The surface covered here belongs to a UBP-type domain-containing protein from Streptomyces, and the sequence used may be just one domain of it. The patch combines short strands with neighboring loops and carries a mix of aromatic, polar and charged side chains. The binder is a 126-residue nanobody (VHH), numbered sequentially along its chain rather than by an antibody scheme.

Target sequence: MTSPHGIDPAVPPSGTGCVECDAGGGWWFHLRRCAQCGHIGCCDDSPGKHATAHARDSGHPVIRSFEPGEAWFYDYETSEGYASGPPLAPPESHPVDQPTPGPAGRVPADWADRLG

Starting nanobody: QVQLVESGGGLVQAGGSLRLSCAVSGRIRSNYYVGWFRQAPGKEREFVATIRWRRGFKLYADSVKGRFTISRDTAKNMVFLQMNSLKIEDTALYYCAVDTNRLYDNFALPSAYDYWGQGTQVTVSS

Predicted structure:
Amino acid sequence: MTSPHGIDPAVPPSGTGCVECDAGGGWWFHLRRCAQCGHIGCCDDSPGKHATAHARDSGHPVIRSFEPGEAWFYDYETSEGYASGPPLAPPESHPVDQPTPGPAGRVPADWADRLG
Amino acid sequence: QVQLVESGGGLVQAGGSLRLSCAVSGRIRSNYYVGWFRQAPGKEREFVATIRWRRGFKLYADSVKGRFTISRDTAKNMVFLQMNSLKIEDTALYYCAVDTNRLYDNFALPSAYDYWGQGTQVTVSS
Repeated sequence: MTSPHGIDPAVPPSGTGCVECDAGGGWWFHLRRCAQCGHIGCCDDSPGKHATAHARDSGHPVIRSFEPGEAWFYDYETSEGYASGPPLAPPESHPVDQPTPGPAGRVPADWADRLG
Repeated sequence: QVQLVESGGGLVQAGGSLRLSCAVSGRIRSNYYVGWFRQAPGKEREFVATIRWRRGFKLYADSVKGRFTISRDTAKNMVFLQMNSLKIEDTALYYCAVDTNRLYDNFALPSAYDYWGQGTQVTVSS
């Protein structure tokens, strides 16, 4: 079995929260997983947009949703996403009981007004 | 309130192309998804493609990968579905839909979309 472009199925995720948000005290709406190196970053609705920044800075073109129950992939090189792809090393999502938006204690009360 | 009107359906030979249009009336916020679904007789409504309004983020069903392209014109409040290399199994009533609830990324499920058009028929002949 060959690894698809920009996907390394054996690499586990970096953790359950956005790497840059955790380092800098930020918060996230949804989480994305770099399908190549396992970096977990926040989505483009989040203030930090760290998944997109990671793809730009690393050149790793493909992410997968890291949200429970979601299996879609997105390719930054083609600007297209797809409803499924190869299974990735577990865990495939953050825990179902992890708050969204997260993490607890860093999310502003008016977070819904700040998406985008 | 959002209203949706599809157009561009018709009869086309296998291997041919069609372009569907969806005119969206009302306010479309930057975080909304506007998508295309289809329903063949006797089958469940299935996801085709969706686009994030402001950022243009696009997702496709695996069955249309490489053949269909979704796009939007934010100035005209229009969403388009360019369908190439059409197959007989693409025959269906095609619906445009808007997801205004952005709590979860369930954009491939019809239940995630709260406004729907009446549909435009696409018929692919051999």

Every structure and verdict below is a computer prediction, not something measured at the bench. Each mutant is compared with the parent, the best design up to that point. The first parent is the starting nanobody, which the calculation cannot place reliably on the target.

## Mutant 1: positions 59, 103, 106 and 107

Leu59Gln in CDR2 is combined with Leu103Pro, Asn106Gly and Phe107Tyr in CDR3. With the parent's placement uncertain, none of the old residues has a known partner. The mutant is predicted to bind worse and is dropped. Its position is also unresolved, so contacts offer no explanation and no single change can be blamed.

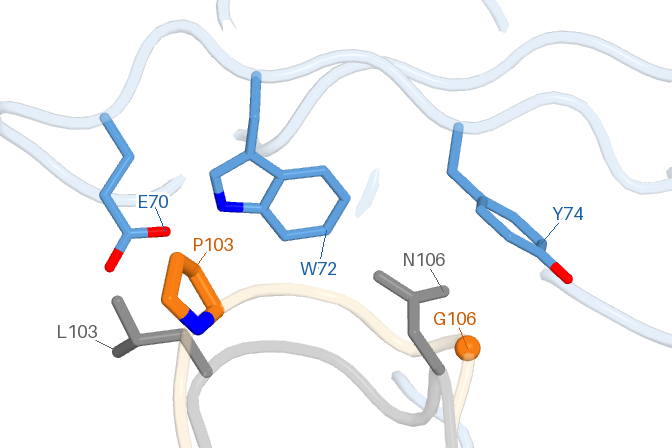
Leu103Pro and Asn106Gly near target Glu70, Trp72 and Tyr74, with the old binder laid onto the new pose, old side chains in gray, new ones in orange and target residues in blue. The close-ups each come from a single predicted structure, whose polar contacts are dashed; the text counts only contacts that most of the models share.

## Mutant 2: Leu59Ser

This change puts a small polar side chain in place of a CDR2 leucine whose contacts are still unknown. The calculation disfavors it, and the parent stays. No dependable binding mode emerges, so it is only a guess that the lost hydrophobic surface matters.

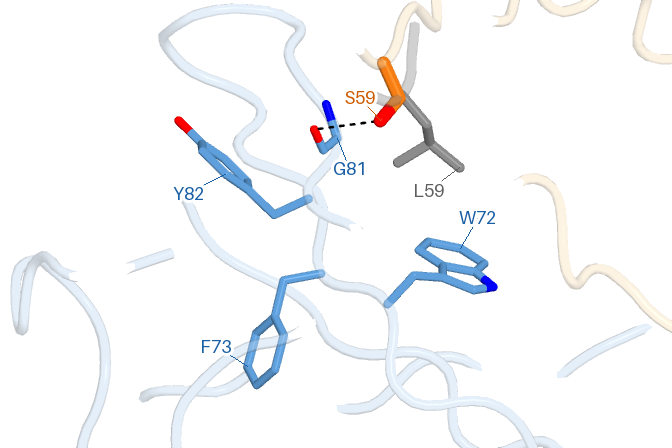
Leu59Ser with target Trp72, Phe73, Gly81 and Tyr82.

## Mutant 3: positions 54, 55, 57 and 102

Arg54Ser, Arg55His and Phe57Met in CDR2 come with Arg102Tyr in CDR3, removing considerable positive charge from residues with no established contacts. Predicted binding is about the same, and the changes are not kept. A tie between two poorly placed binders says little about what these residues could do in a settled interface.

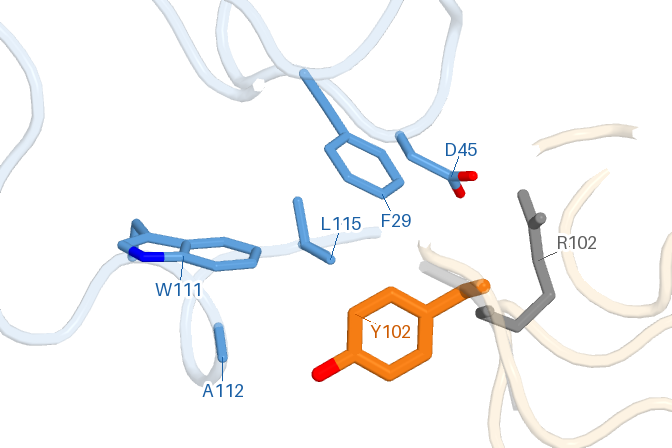
Arg102Tyr with target Phe29, Asp45, Trp111, Ala112 and Leu115.

## Mutant 4: Phe107Val

A CDR3 aromatic ring, again with no identifiable partner, gives way to a short branched side chain. The mutant is expected to be a weaker binder and is set aside. Its placement remains uncertain. The ring may offer useful surface, but no contact confirms this.

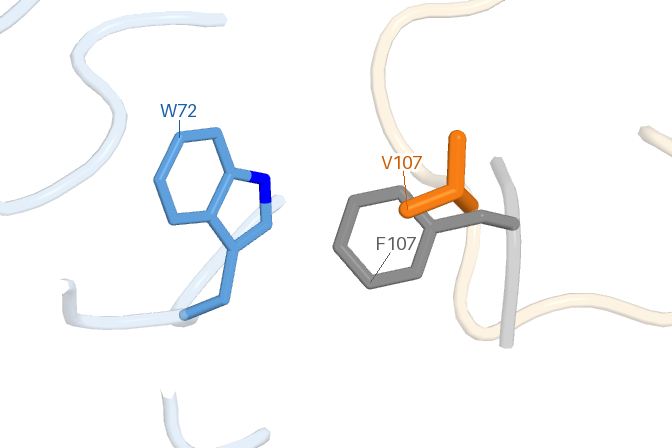
Phe107Val with target Trp72.

## Mutant 5: positions 56, 104, 105 and 107

Gly56Pro in CDR2 joins Tyr104Thr, Asp105Ser and Phe107Tyr in CDR3. None of the original residues has contacts that can be trusted. This mutant is predicted to bind far better, and it becomes the parent with all four changes.

A defined interface now appears. The binder's Pro56 backbone hydrogen-bonds to target Tyr74, Thr104 hydrogen-bonds to target Glu70, and Tyr107 rests against target Trp72. The binder's Ser105 sits against target His30, hydrogen-bonds to target Arg32 and Glu70, and uses its backbone to bond with target Glu70 and Trp72.

Small hydroxyl side chains plausibly suit Glu70 better than a bulky ring and a repelling carboxylate, and proline may stiffen CDR2. The credit belongs to the set, however. Phe107Tyr was also part of the disfavored mutant 1.

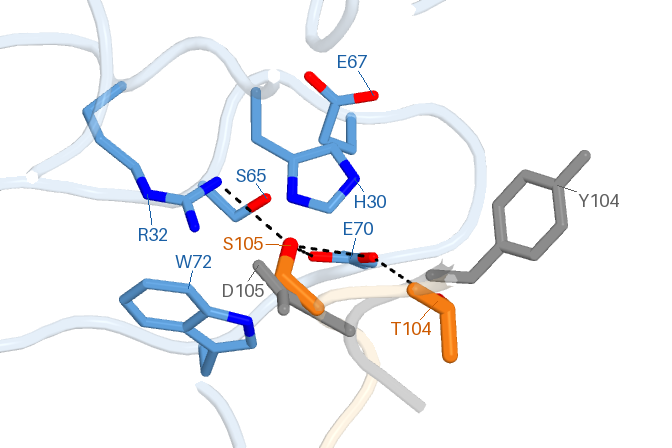
Asp105Ser and Tyr104Thr with target His30, Arg32, Ser65, Glu67, Glu70 and Trp72.

## Mutant 6: Arg102Leu

In the parent, Arg102 of CDR3 only grazes target Phe29 and Leu115. Replacing it with leucine is expected to hurt badly, so arginine stays.

The leucine makes only glancing contact with target Phe29, His30, Ala112 and Leu115. The binder's Leu103 gains contact with target Trp111, but its Lys58 loses backbone pairing with target Ser79 and its Ser105 loses the bond to target Arg32. These distant losses suggest that the whole binder shifts. Arginine's reach or charge may matter more than its light contacts imply.

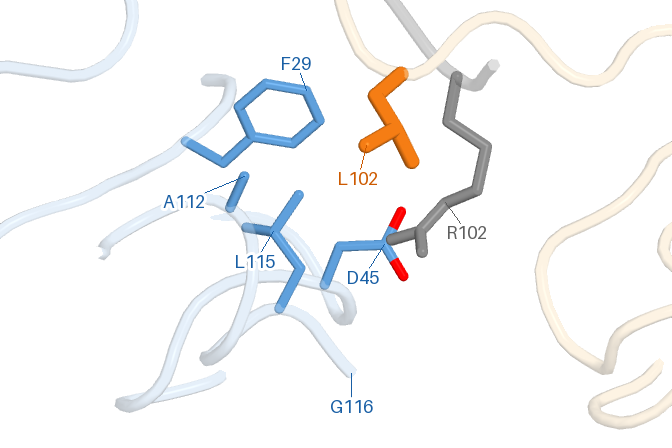
Arg102Leu with target Phe29, Asp45, Ala112, Leu115 and Gly116.

## Mutant 7: Arg55Glu

Arg55 in CDR2 hydrogen-bonds to the backbone of target Gly116 but lies near another positive charge, target Lys49. The charge reversal is disfavored by the calculation and is not kept.

Glutamate loses the Gly116 bond and ends up near target Asp44. It seems to exchange one repulsion for another while giving up a hydrogen bond donor. The nearby lysine is a poor guide to the charge this part of the target prefers.

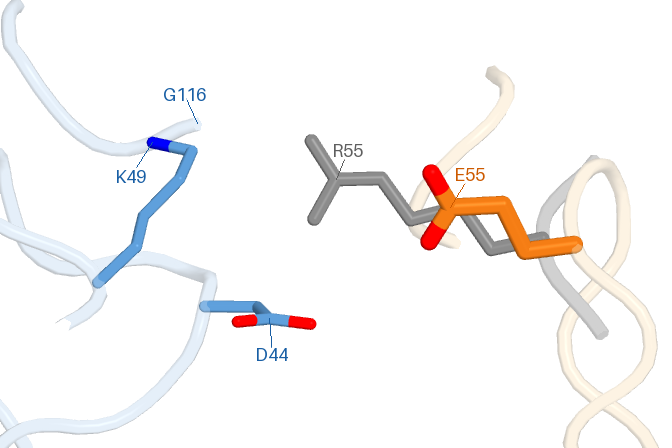
Arg55Glu with target Asp44, Lys49 and Gly116.

## Mutant 8: Leu59Tyr

The parent's Leu59 nestles against target Trp72, Gly81 and Tyr82. With tyrosine here, the nanobody is expected to be a much weaker binder, and leucine is retained.

Tyrosine touches the same residues, and the binder's Asn31 gains a hydrogen bond to target Asp45. Its neighbors suffer, though: Phe57 comes away from target Trp72, and Lys58 and Tyr60 from target Glu80. The larger ring probably props this stretch off the surface. Together with the less certain serine result, this suggests a need for a medium-sized hydrophobic side chain.

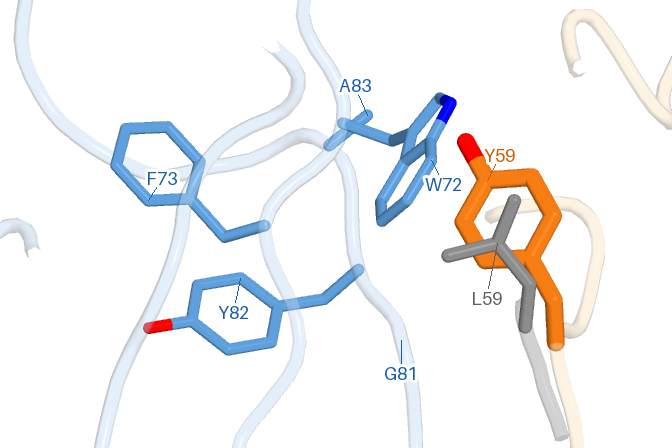
Leu59Tyr with target Trp72, Phe73, Gly81, Tyr82 and Ala83.

## Mutant 9: Ser105Gln

Ser105 sits at the center of the CDR3 polar network, engaging target His30, Arg32, Glu70 and Trp72. Glutamine is also polar, but longer. The calculation strongly disfavors it, leaving the parent in place.

Gln105 merely brushes target Glu70. The binder's Asn106 loses its packing against Glu70 and its Tyr107 leaves target Trp72, while its Arg55 gains contact with target Asp44. The likely problem is size, since a short side chain lets the loop's backbone come close enough to form hydrogen bonds.

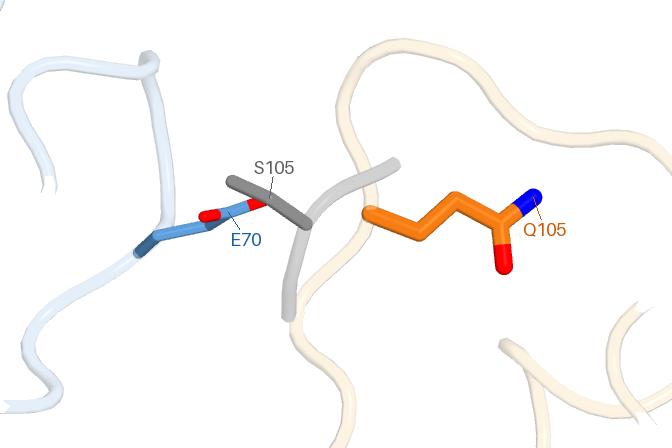
Ser105Gln with target Glu70, the old binder laid onto the new pose.

## Mutant 10: Ala108Val

Ala108 in CDR3 makes no consistent contact with the target. Valine is predicted to bind better, and this mutant becomes the parent. The new side chain reaches target Ala83, so the added methyl groups probably fill a small hydrophobic gap that alanine leaves open.

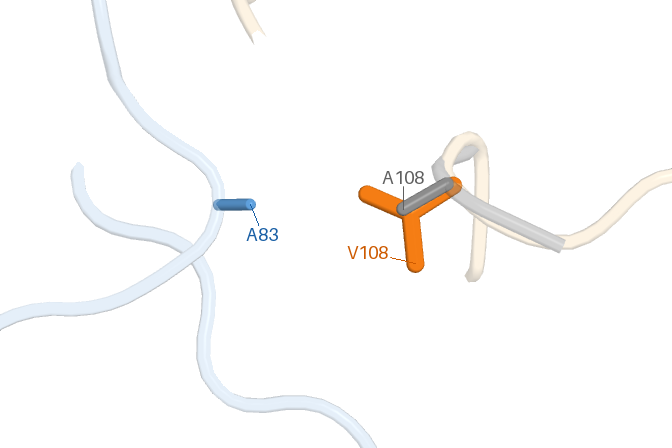
Ala108Val with target Ala83.

## Mutant 11: Tyr33Leu

Tyr33 in CDR1 has no lasting contact with the target. Changing it to leucine leaves predicted binding essentially level, and tyrosine is kept.

Leucine does not engage the target either. Elsewhere, the salt bridge from the binder's Arg52 to target Asp45 disappears, as does the unfavorable approach of its Arg55 to target Lys49. The two effects may cancel.

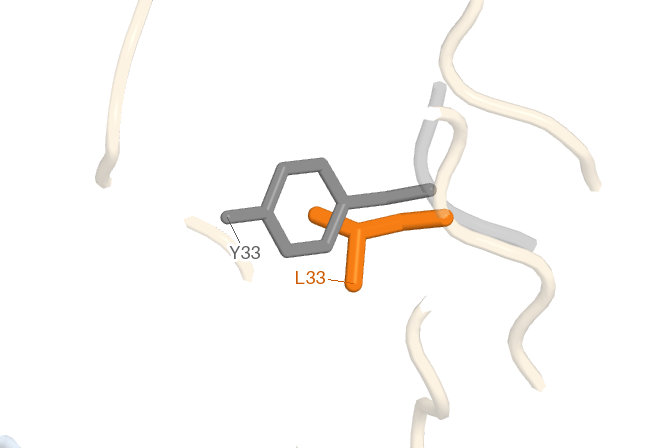
Tyr33Leu, with no target residue close enough to be drawn.

## Mutant 12: Leu103Val

Leu103 in CDR3 lightly touches target Phe29 and His30. The calculation has no clear preference between it and valine, so the parent stands. Val103 hydrogen-bonds to target His30 through its backbone. That bond needs no particular side chain, which may be why trimming this one matters little.

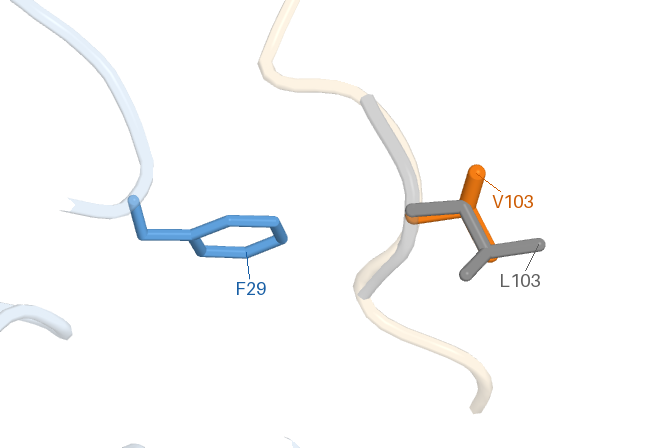
Leu103Val with target Phe29.

## Mutant 13: Asp99Lys

This change reverses the charge of Asp99, near the start of CDR3, which has no steady partner on the target. It is expected to help, and the mutant takes over as the parent.

Lysine makes no steady target contact either, but other binder residues gain. Phe47 meets target Ala83, Arg55 forms a salt bridge with target Asp45, and Arg102 settles against target Phe29. The effect appears indirect, perhaps through a reshaped CDR3 or a better overall charge match to the target's acidic residues.

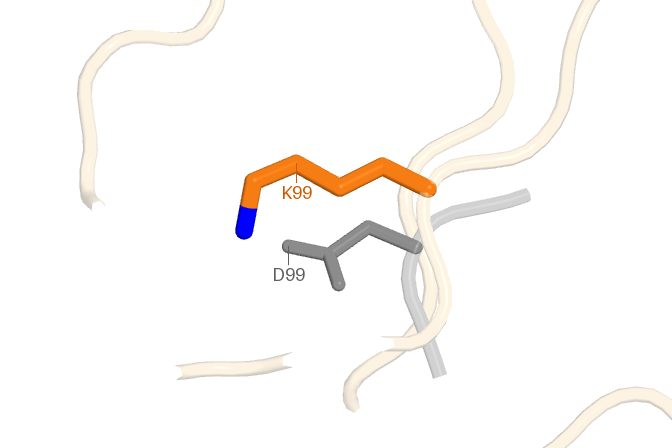
Asp99Lys, with no target residue near enough to appear.

## Mutant 14: Asn106Ser

Asn106 in CDR3 hydrogen-bonds to the backbone of target Gly69, lies against target Glu70 and bonds to it through its own backbone. Serine is expected to bind about equally well and is not adopted.

It keeps the backbone bond and adds a side-chain bond to Glu70, but the Gly69 bond goes, and the binder's Thr104 loses its bond to Glu70. The network seems to be rearranged without net gain.

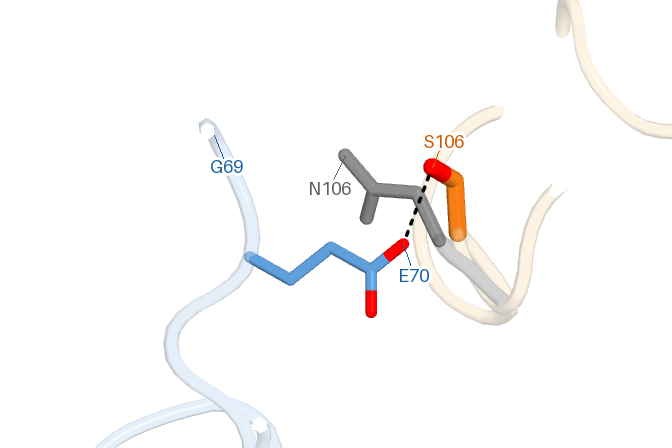
Asn106Ser with target Gly69 and Glu70.

## Mutant 15: Lys58Thr

Lys58 in CDR2 pairs its backbone with those of target Ser79 and Gly81 and lies against target Glu80. Threonine makes no appreciable difference to predicted binding, and lysine stays.

The backbone pairing survives, while a hydrogen bond to the backbone of target Ser79 replaces the Glu80 contact. This position probably contributes mainly through its main chain, and threonine is well suited to a strand.

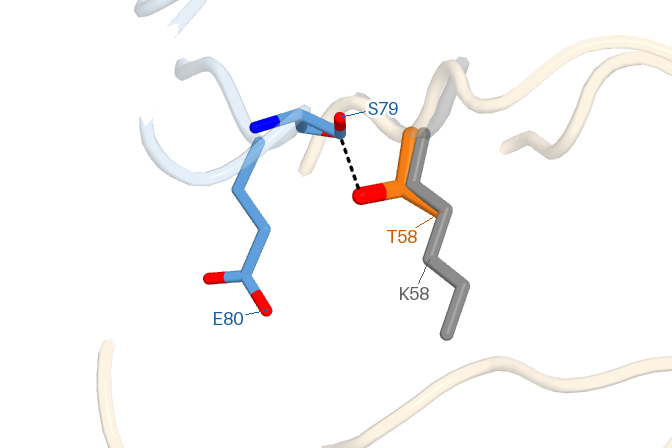
Lys58Thr with target Ser79 and Glu80.

## The resulting design

The best design is mutant 13, which carries Gly56Pro, Asp99Lys, Tyr104Thr, Asp105Ser, Phe107Tyr and Ala108Val. It is predicted to bind far better than the starting nanobody, with a confidently modelled interface.

Final sequence: QVQLVESGGGLVQAGGSLRLSCAVSGRIRSNYYVGWFRQAPGKEREFVATIRWRRPFKLYADSVKGRFTISRDTAKNMVFLQMNSLKIEDTALYYCAVKTNRLTSNYVLPSAYDYWGQGTQVTVSS

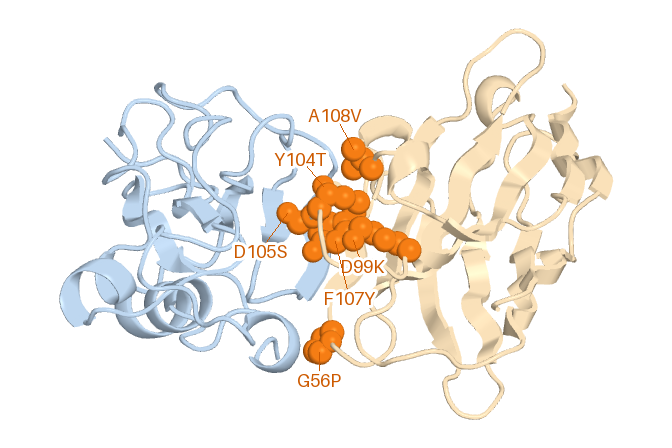
The whole final complex, with the target in pale blue, the binder in pale orange and the side chains that differ from the start as orange spheres.

## What this target wants

The predictions favor a compact, polar CDR3 segment against target His30, Arg32 and Glu70. Binder position 105 is best kept small, with serine flanked by Thr104 and by either asparagine or serine at 106. Position 103 accepts leucine or valine.

They also favor a binder strand running along target Ser79 to Ala83, held by backbone bonds from Lys58 and the framework's Tyr60. Position 58 tolerates threonine, but 59 does best with leucine, which joins the binder's Phe57 and Tyr107 around target Trp72. Valine at 108 and the framework's Phe47 cover target Ala83. Further framework contacts, Asp62 with target Ser84 and Lys65 with target Tyr82, are present but untested.

Positive charge is favored toward target Asp44, Asp45 and the backbone of Gly116. In the final model, the binder's Arg52, Arg55 and Arg102 all form salt bridges with Asp45, and lysine is preferred to aspartate at 99 without touching the target.

The calculations argue against a longer side chain at binder position 105, a large ring or small polar residue at 59, an acid at 55, and exchanging Arg102 for leucine. The largest predicted losses all come with broken contacts beyond the changed residue, so a change is best judged across the whole interface.